# An antibody Fv against a Clostridium Se/S carrier-like protein

The target was a putative Se/S carrier protein-like domain-containing protein from Clostridium, or possibly one domain of it. Its binding site was a mostly helical surface of charged and hydrophobic residues, bordered by a loop and a strand.

Target sequence: MGNKRYYILFPSHTEGMKMEKLLKGSKLEYTIVPTPREISSCCGISIMYSKKDEEEIKLMARQHNVKTLGFHCVDKKIVNPYL

Starting antibody: VH: EVQLVESGGGLVQPGGSLRLSCAASGFNYNLPLMNWVRQAPGKGLEWVGEIIKLTNGTTTHYAESVKGRFTISRDDSKNSLYLQMNSLKTEDTAVYYCAREDLPGTGEKELGSDEKPWGQGTTVTVSS VL: DIVMTQTPLSLSVTPGQPASISCKSSQSVLFSVNISLLNWVLQKPGQSPQRLIYEASNRDSGVPDRFSGSGSGTDFTLKISRVEAEDVGVYYCMQYLRPVTFGQGTKLEIK

Folding the sequences together gives this model.
């Protein structure tokens, strides 16, 4: 697994819950997480997803009129404790 | 190179039927959103319909002018998209294109530099 | 349905001169704050349509940098900084936030 993580941001909790319900019904992998500071200076929740599912998730958002603040990639550095 | 190739066009009388095919050649056929678009002689582009493949199901949508007469389907084992056209009218005379649209916000890298989102078209003529 | 309105419907341009085409949608085509689902498509004479600009402002691979797209939401512009003979054809704006709709097309000719 690379260092990259992929997140969906939302303008409101209502839109985030809409997307979460769609993902729950789809059996696609996702996790509700605090929005990473790298892509927002304020608090909030976002949805972390697998890059391989991004096309489908964007089509689901389009099809169901889910408003987002975008799909973001964050490069997370993993510290190797044995070096 | 990924290509979309339409076929099955021809001359047909009003009220007749025709089935168009769109074959994806090259690499991976995983194209979740496909469209049919047509262009009547001397006219602009007109959307005909779409097929959307999601993990939890496949949906289709159609332009009002063709709803109830045209059916879009796909066969993933053959990397093919189909347009079944029934009850054809003279106003259905057009070049028919299959086209892909990529996902929002990822067009630059997801469509490799050699990928073309439009096929070459197949001609349908509906005439007595 | 989202209606796409292009102006002008026809342009006649001297080679080397700029050209500008406007496209307006009846409803916002924003997918997200920075992403409008709006493409510009060129159909050259005798050819199938080809994508020039995606998401309002991004040039497709192989498209010359004299083409630029701008705008967001409902108002979009395609500009050609210096028209060349190979640019002749019909330019369409196209939205795909909802089932696809096209503008009427703008025919570009060389004067």
């Amino acid at each position: 697994m690379g260092n990259k993580r992929y997140y969906i941001l939302f303008p409101s909790h209502t839109e985030g819950m809409k997307m979460e319900k769609l993902l729950k019904g789809s059996k696609l992998e996702y996790t509700i997480v605090p929005t990473p500071r790298e892509i927002s200076s304020c608090c909030g929740i976002s949805i972390m997803y697998s890059k391989k599912d991004e096309e489908e998730i964007k089509l689901m958002a389009r099809q169901h009129n889910v408003k987002t603040l975008g799909f973001h990639c964050v490069d997370k550095k993993i510290v190797n404790p044995y070096l | 190179e990924v290509q979309l190739v339409e076929s099955g066009g021809g001359l047909v009388q009003p009220g007749g039927s025709l089935r168009l095919s769109c074959a994806a050649s090259g690499f991976n056929y995983n194209l979740p959103l496909m469209n049919w678009v047509r262009q009547a002689p001397g006219k602009g582009l007109e959307w005909v319909g779409e097929i959307i493949k999601l993990t939890n199901g496949t949906t289709t949508h159609y332009a009002e002018s063709v709803k109830g007469r045209f059916t879009i389907s796909r066969d993933d084992s053959k990397n093919s998209l189909y347009l079944q056209m029934n009850s054809l009218k003279t106003e259905d005379t057009a070049v028919y294109y299959c086209a892909r649209e990529d996902l929002p916000g990822t067009g630059e890298k997801e469509l490799g530099s050699d990928e073309k989102p439009w096929g070459q078209g197949t001609t349908v003529t509906v005439s007595s | 349905d989202i209606v796409m309105t292009q102006t002008p419907l026809s342009l006649s341009v001297t080679p080397g001169q700029p050209a500008s085409i406007s496209c307006k949608s009846s409803q916002s085509v924003l997918f997200s704050v920075n992403i409008s689902l709006l493409n510009w498509v060129l159909q050259k004479p005798g050819q199938s349509p080809q994508r020039l600009i995606y998401e309002a402002s991004n040039r497709d691979s192989g498209v010359p940098d004299r083409f630029s797209g701008s705008g967001s939401g409902t108002d979009f512009t395609l500009k050609i900084s210096r028209v060349e003979a190979e640019d002749v054809g019909v330019y369409y704006c196209m939205q795909y936030l909802r089932p696809v709709t096209f503008g009427q097309g703008t025919k570009l000719e060389i004067k």

Residues are numbered sequentially along each chain rather than by an antibody scheme. All structures and binding effects described here were computed, not measured.

In the starting model, heavy-chain Pro32, Leu33 and Leu54 gathered around target Leu59. Target Arg62 formed a salt bridge with heavy-chain Glu50 and hydrogen bonds with the backbone of light-chain residues 96 to 98. Each variant was built on the current lead, the best design up to that point, and compared with it.

## The light-chain edge

Changing light-chain Leu97 to Tyr was predicted to be neutral. This CDR-L3 residue gave up its backbone hydrogen bond to target Arg62 and instead rested against target Arg62 and Asn65, while the heavy chain gained some packing. Gains and losses may have cancelled, and the starting design remained the current lead.

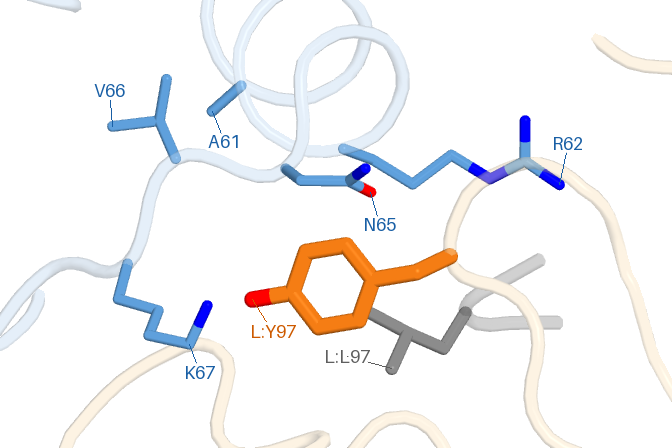
Light-chain Leu97 to Tyr near target Arg62 and Asn65, with the old side chain gray, the new one orange and target residues blue. Each close-up shows one of several predicted models, with close polar atoms joined by dashes; a bond that most other predictions lack is treated as absent in the text.

Light-chain Val33 to Met, in CDR-L1, scored level with the current lead and was not kept. Valine had packed against target Leu69, whereas the longer methionine only grazed target Thr68 and Leu69, suggesting that this packing mattered little.

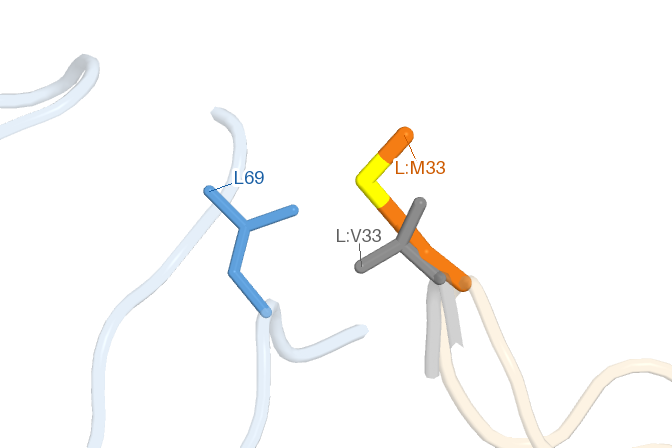
Light-chain Val33 to Met beside target Leu69.

## Along the central helix and its neighbouring loop

Heavy-chain Leu33 to Lys together with heavy-chain Thr106 to Lys was expected to hurt. The CDR-H1 leucine had covered target Leu59, and the CDR-H3 threonine had brushed target Lys58. The variant could not be placed reliably on the target and was dropped. Positive charge may suit neither a hydrophobic patch nor a neighbouring lysine, but the changes were not separated.

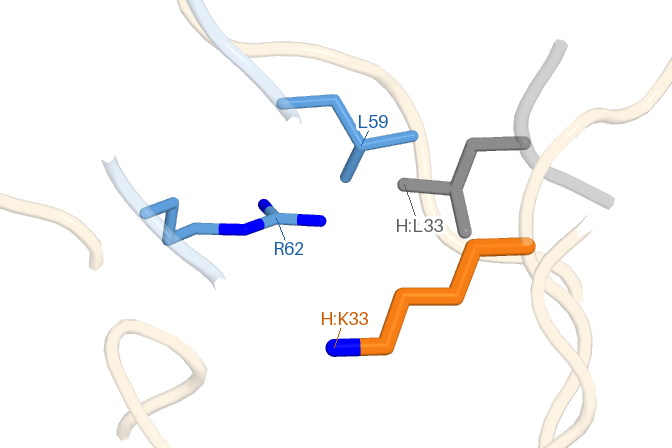
Heavy-chain Leu33 to Lys with target Leu59 and Arg62.

A variant combining heavy-chain Thr55 to Phe and heavy-chain Pro104 to Asp scored below the current lead and was discarded. In CDR-H2, the threonine had hydrogen-bonded to target Glu56 through both backbone and side chain, while the CDR-H3 proline's backbone had bonded to target Lys58. The new binding geometry was uncertain. Losing the hydroxyl was one possible cost, and adding an acid near the helix's glutamates was another.

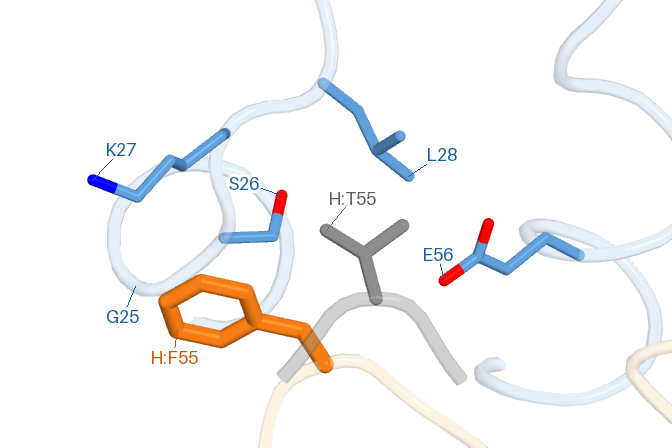
Heavy-chain Thr55 to Phe near target Ser26 and Glu56.

Light-chain Ser32 to Arg was predicted to be deleterious and was not retained. The small CDR-L1 serine had lightly touched target Thr68, Leu69 and Gly70. Arginine may have been too bulky there, although no dependable complex emerged to show it.

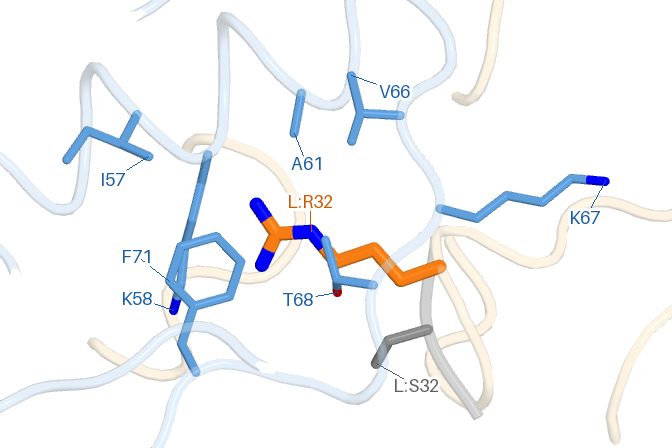
Light-chain Ser32 to Arg, laid onto the earlier design's pose, near target Ala61, Thr68 and Phe71.

Trimming heavy-chain Ile52 to Val was expected to help, and this variant became the current lead. In CDR-H2, isoleucine had only skimmed target Arg62 and Gln63, whereas valine settled against target Leu59 and Gln63. The shorter branched side chain probably fitted the helix better, even though light-chain Val33 lost its packing with target Leu69.

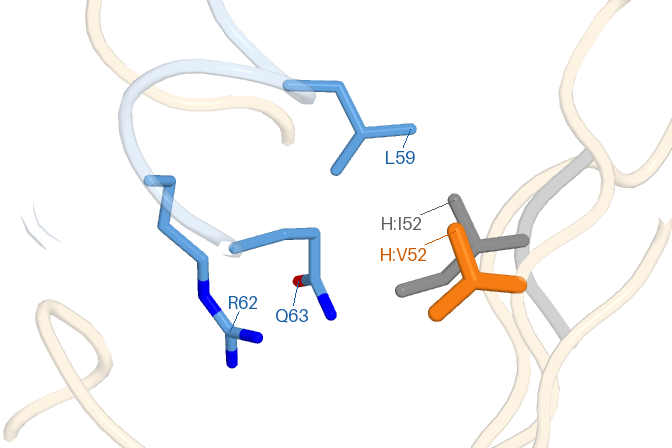
Heavy-chain Ile52 to Val with target Leu59, Arg62 and Gln63.

## CDR-H3 between helix and strand

Heavy-chain Thr106 to Val was predicted to be beneficial and was carried forward. Threonine had made only glancing contact with target Lys58, but valine lay against target Phe71 and His72 on the strand. Heavy-chain Leu103 also shifted from target Glu55 to Lys58. Replacing a hydroxyl with a methyl preserves shape while removing polarity, which plausibly suited the aromatic surface.

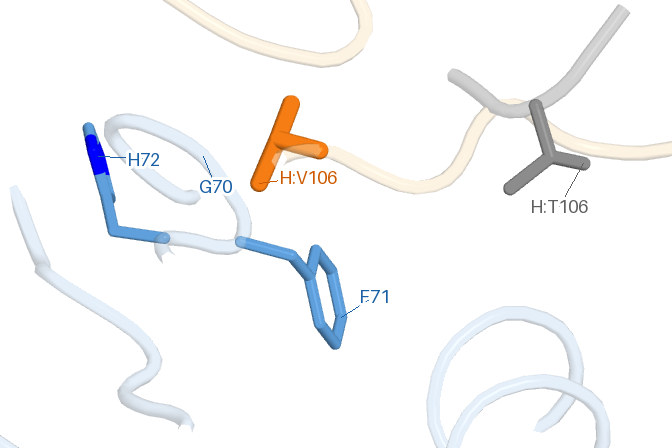
Heavy-chain Thr106 to Val near target Phe71 and His72, with the old binder laid onto the new pose.

With heavy-chain Gly105 to Leu, the design scored below the current lead, so glycine stayed. Leucine packed against target Glu54, which glycine had scarcely reached. Across the interface, however, light-chain Arg98 exchanged its hydrogen bonds to target Arg62 and Asn65 for a bond to the backbone of target Gln63. In this background, that rearrangement may have outweighed the local gain.

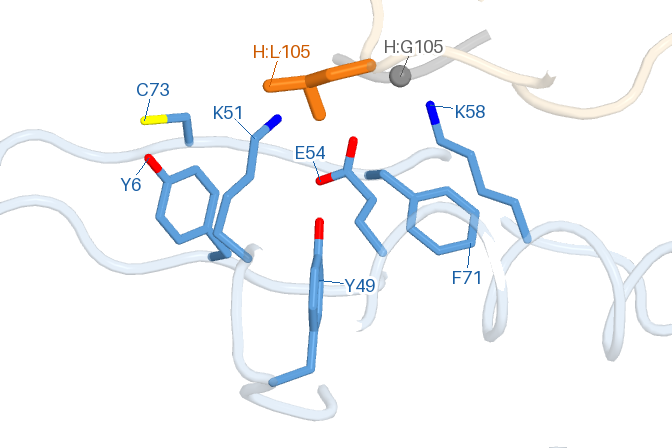
Heavy-chain Gly105 to Leu among target Lys51, Glu54 and Lys58.

The pairing of heavy-chain Leu103 to Phe with heavy-chain Lys109 to Pro scored above the current lead and replaced it. Phenylalanine kept leucine's packing with target Lys58 and Leu59, though not Arg62. Heavy-chain position 109 had no consistent target contact before or after. Elsewhere, heavy-chain Pro32 reached target Glu55, and heavy-chain Val106 reached target Tyr6. The broader ring, a loop stiffened by proline, or both could have been responsible.

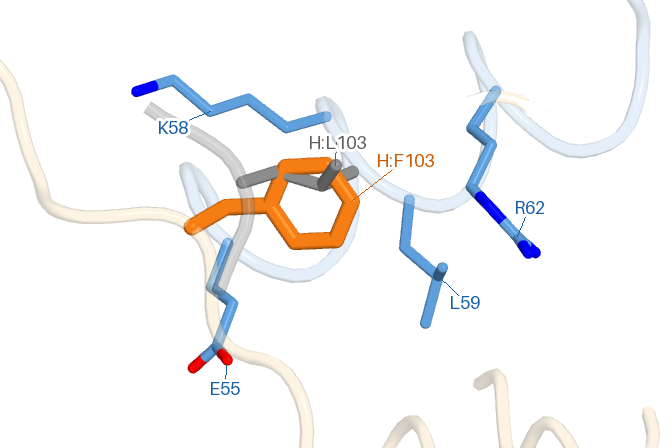
Heavy-chain Leu103 to Phe with target Glu55, Lys58, Leu59 and Arg62.

## CDR-H3 and CDR-L3 at target Lys58 and Arg62

Heavy-chain Pro104 to Gln plus light-chain Arg98 to Glu was predicted to be strongly deleterious and was rejected. The proline backbone had bonded to target Lys58, and the arginine had bonded to target Asn65 and, through its backbone, to target Arg62. With no trustworthy model of the new complex, this variant alone could not assign the loss to either change.

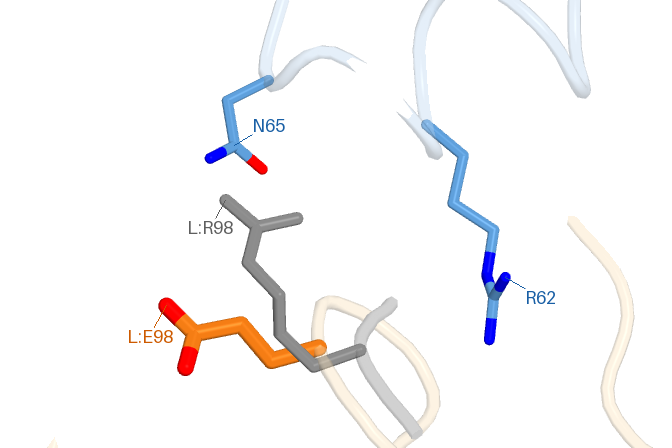
Light-chain Arg98 to Glu, laid onto the earlier design's pose, beside target Arg62 and Asn65.

On its own, heavy-chain Pro104 to Gln was expected to help, and it joined the current lead. The backbone bond to target Lys58 persisted. The contacts did not explain the gain, since the only addition put heavy-chain Asp102 near the like-charged target Glu55. The result did point to light-chain Arg98 to Glu as the damaging part of the preceding pair.

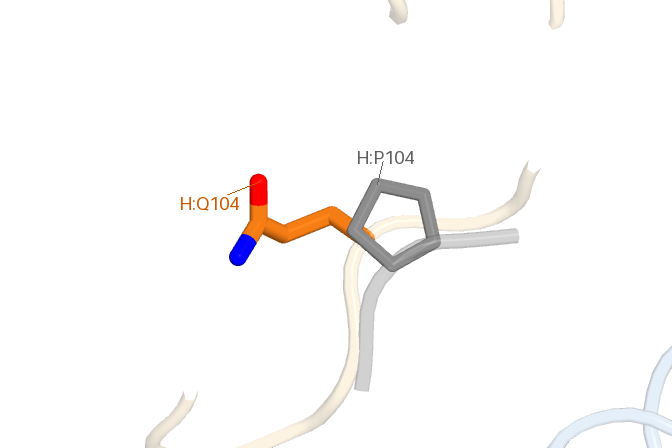
Heavy-chain Pro104 to Gln, with no target residue close enough to be drawn.

Making heavy-chain Gly105 to Leu alongside light-chain Tyr96 to Trp was predicted to be beneficial, and both were kept. Leucine turned glycine's faint contacts into packing against target Glu54 and Glu55. Tryptophan retained the backbone bond to target Arg62 and also packed against that residue, as indole rings often do with arginine. Heavy-chain Asn56 switched from packing to hydrogen bonding with target Ser26, and heavy-chain Val106 left target His72. Because this leucine had scored poorly earlier, either tryptophan compensated or the altered CDR-H3 now accommodated it.

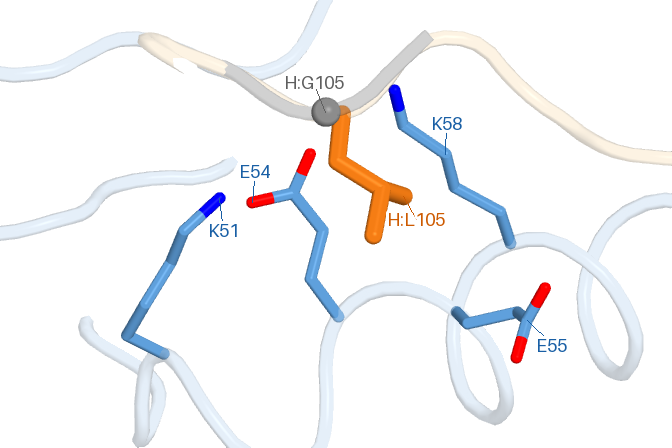
Heavy-chain Gly105 to Leu with target Lys51, Glu54, Glu55 and Lys58.

## CDR-L3 and CDR-H2 along the helix

Light-chain Pro99 to Gly was expected neither to help nor to hurt, and proline stayed. Both residues made only marginal contact with target Arg62. Heavy-chain Phe103 gained packing against that arginine while light-chain Arg98 lost its backbone bond to it, perhaps an even trade.

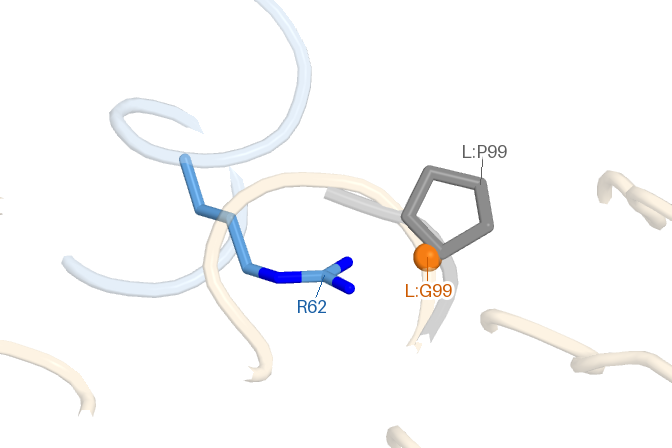
Light-chain Pro99 to Gly near target Arg62.

Swapping heavy-chain Leu54 to Ile was predicted to be neutral and was not adopted. Both isomers lay against target Glu56, Leu59 and Met60, suggesting that either shape fitted. At target Ser26, packing by heavy-chain Thr55 replaced the hydrogen bond from heavy-chain Asn56.

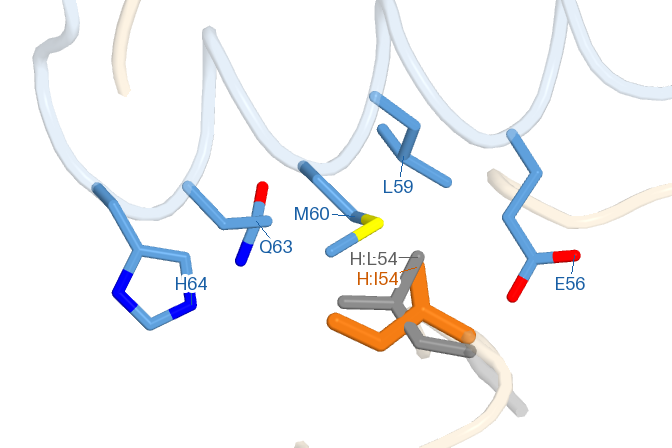
Heavy-chain Leu54 to Ile with target Glu56, Leu59 and Met60.

Light-chain Trp96 to Asp combined with light-chain Leu97 to Asp scored far below the current lead and was discarded. Both original residues had bonded to target Arg62 through their backbones, and the variant had no reliable docked structure. Although acids can pair with arginine, these may have removed useful packing, disturbed the loop or been costly to bury.

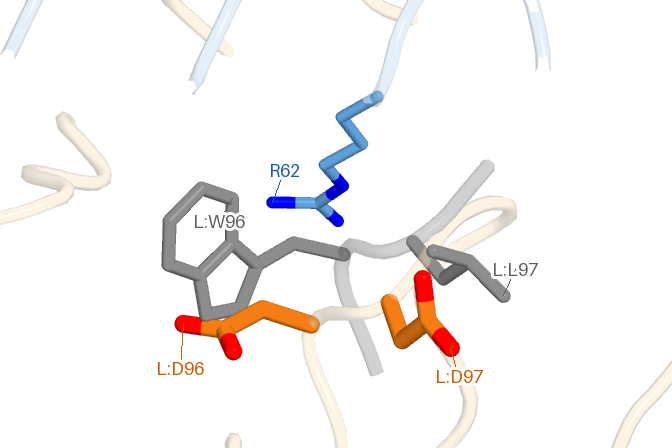
Light-chain Trp96 to Asp and Leu97 to Asp beside target Arg62.

For light-chain Arg98 to Ser, the predicted effect was neutral, leaving the current lead unchanged. Serine kept the backbone bond to target Arg62 but lost the bond to target Asn65. Positive charge therefore seemed dispensable here, and glutamate's earlier penalty more likely came from introducing an acid.

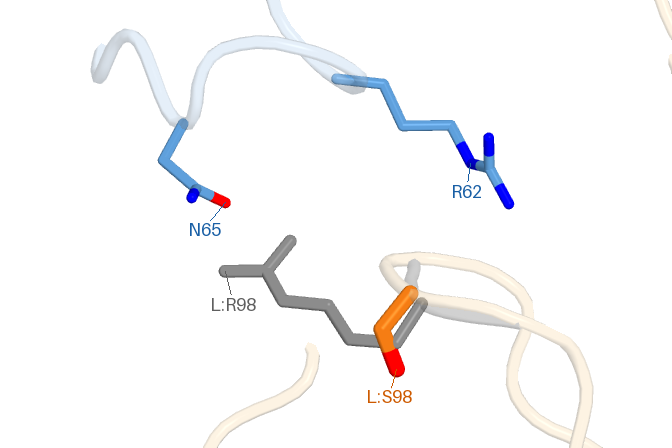
Light-chain Arg98 to Ser with target Arg62 and Asn65.

## The whole interface

The best design carried heavy-chain Ile52 to Val, Leu103 to Phe, Pro104 to Gln, Gly105 to Leu, Thr106 to Val and Lys109 to Pro, plus light-chain Tyr96 to Trp. It scored far above the start, and its interface was predicted with confidence.

Final antibody: VH: EVQLVESGGGLVQPGGSLRLSCAASGFNYNLPLMNWVRQAPGKGLEWVGEIVKLTNGTTTHYAESVKGRFTISRDDSKNSLYLQMNSLKTEDTAVYYCAREDFQLVGEPELGSDEKPWGQGTTVTVSS VL: DIVMTQTPLSLSVTPGQPASISCKSSQSVLFSVNISLLNWVLQKPGQSPQRLIYEASNRDSGVPDRFSGSGSGTDFTLKISRVEAEDVGVYYCMQWLRPVTFGQGTKLEIK

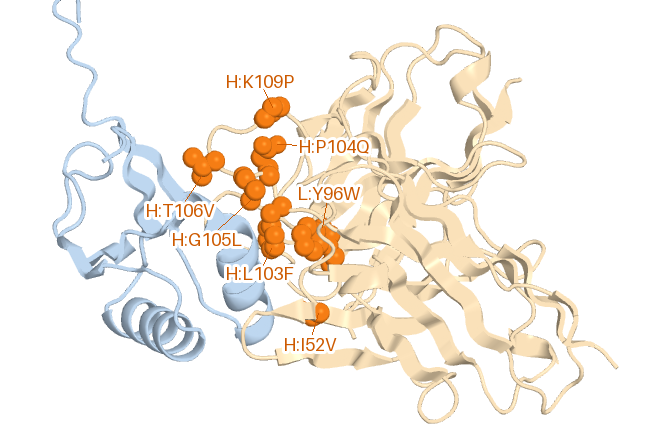
The final complex, with the target pale blue, the binder pale orange and side chains that differ from the start as orange spheres.

The predictions favored hydrophobic cover for target Leu59, supplied by heavy-chain positions 32, 33, 52, 54 and 103, with valine preferred over isoleucine at 52 and either leucine or isoleucine accepted at 54. They also favored a small nonpolar residue at heavy-chain 106, which finished against target Tyr6, Glu54, Phe71 and Cys73. Glutamine was preferred to proline at heavy-chain 104, where the backbone held target Lys58.

Around target Arg62, the favored arrangement combined the salt bridge from heavy-chain Glu50, aromatic residues at light-chain 31 and 96, and backbone hydrogen bonds from light-chain 96 to 98. The predictions argued against acids in that CDR-L3 stretch and against arginine at light-chain 32. They also disfavored, though only as pairs, lysines at heavy-chain 33 and 106, and heavy-chain Phe55 with Asp104.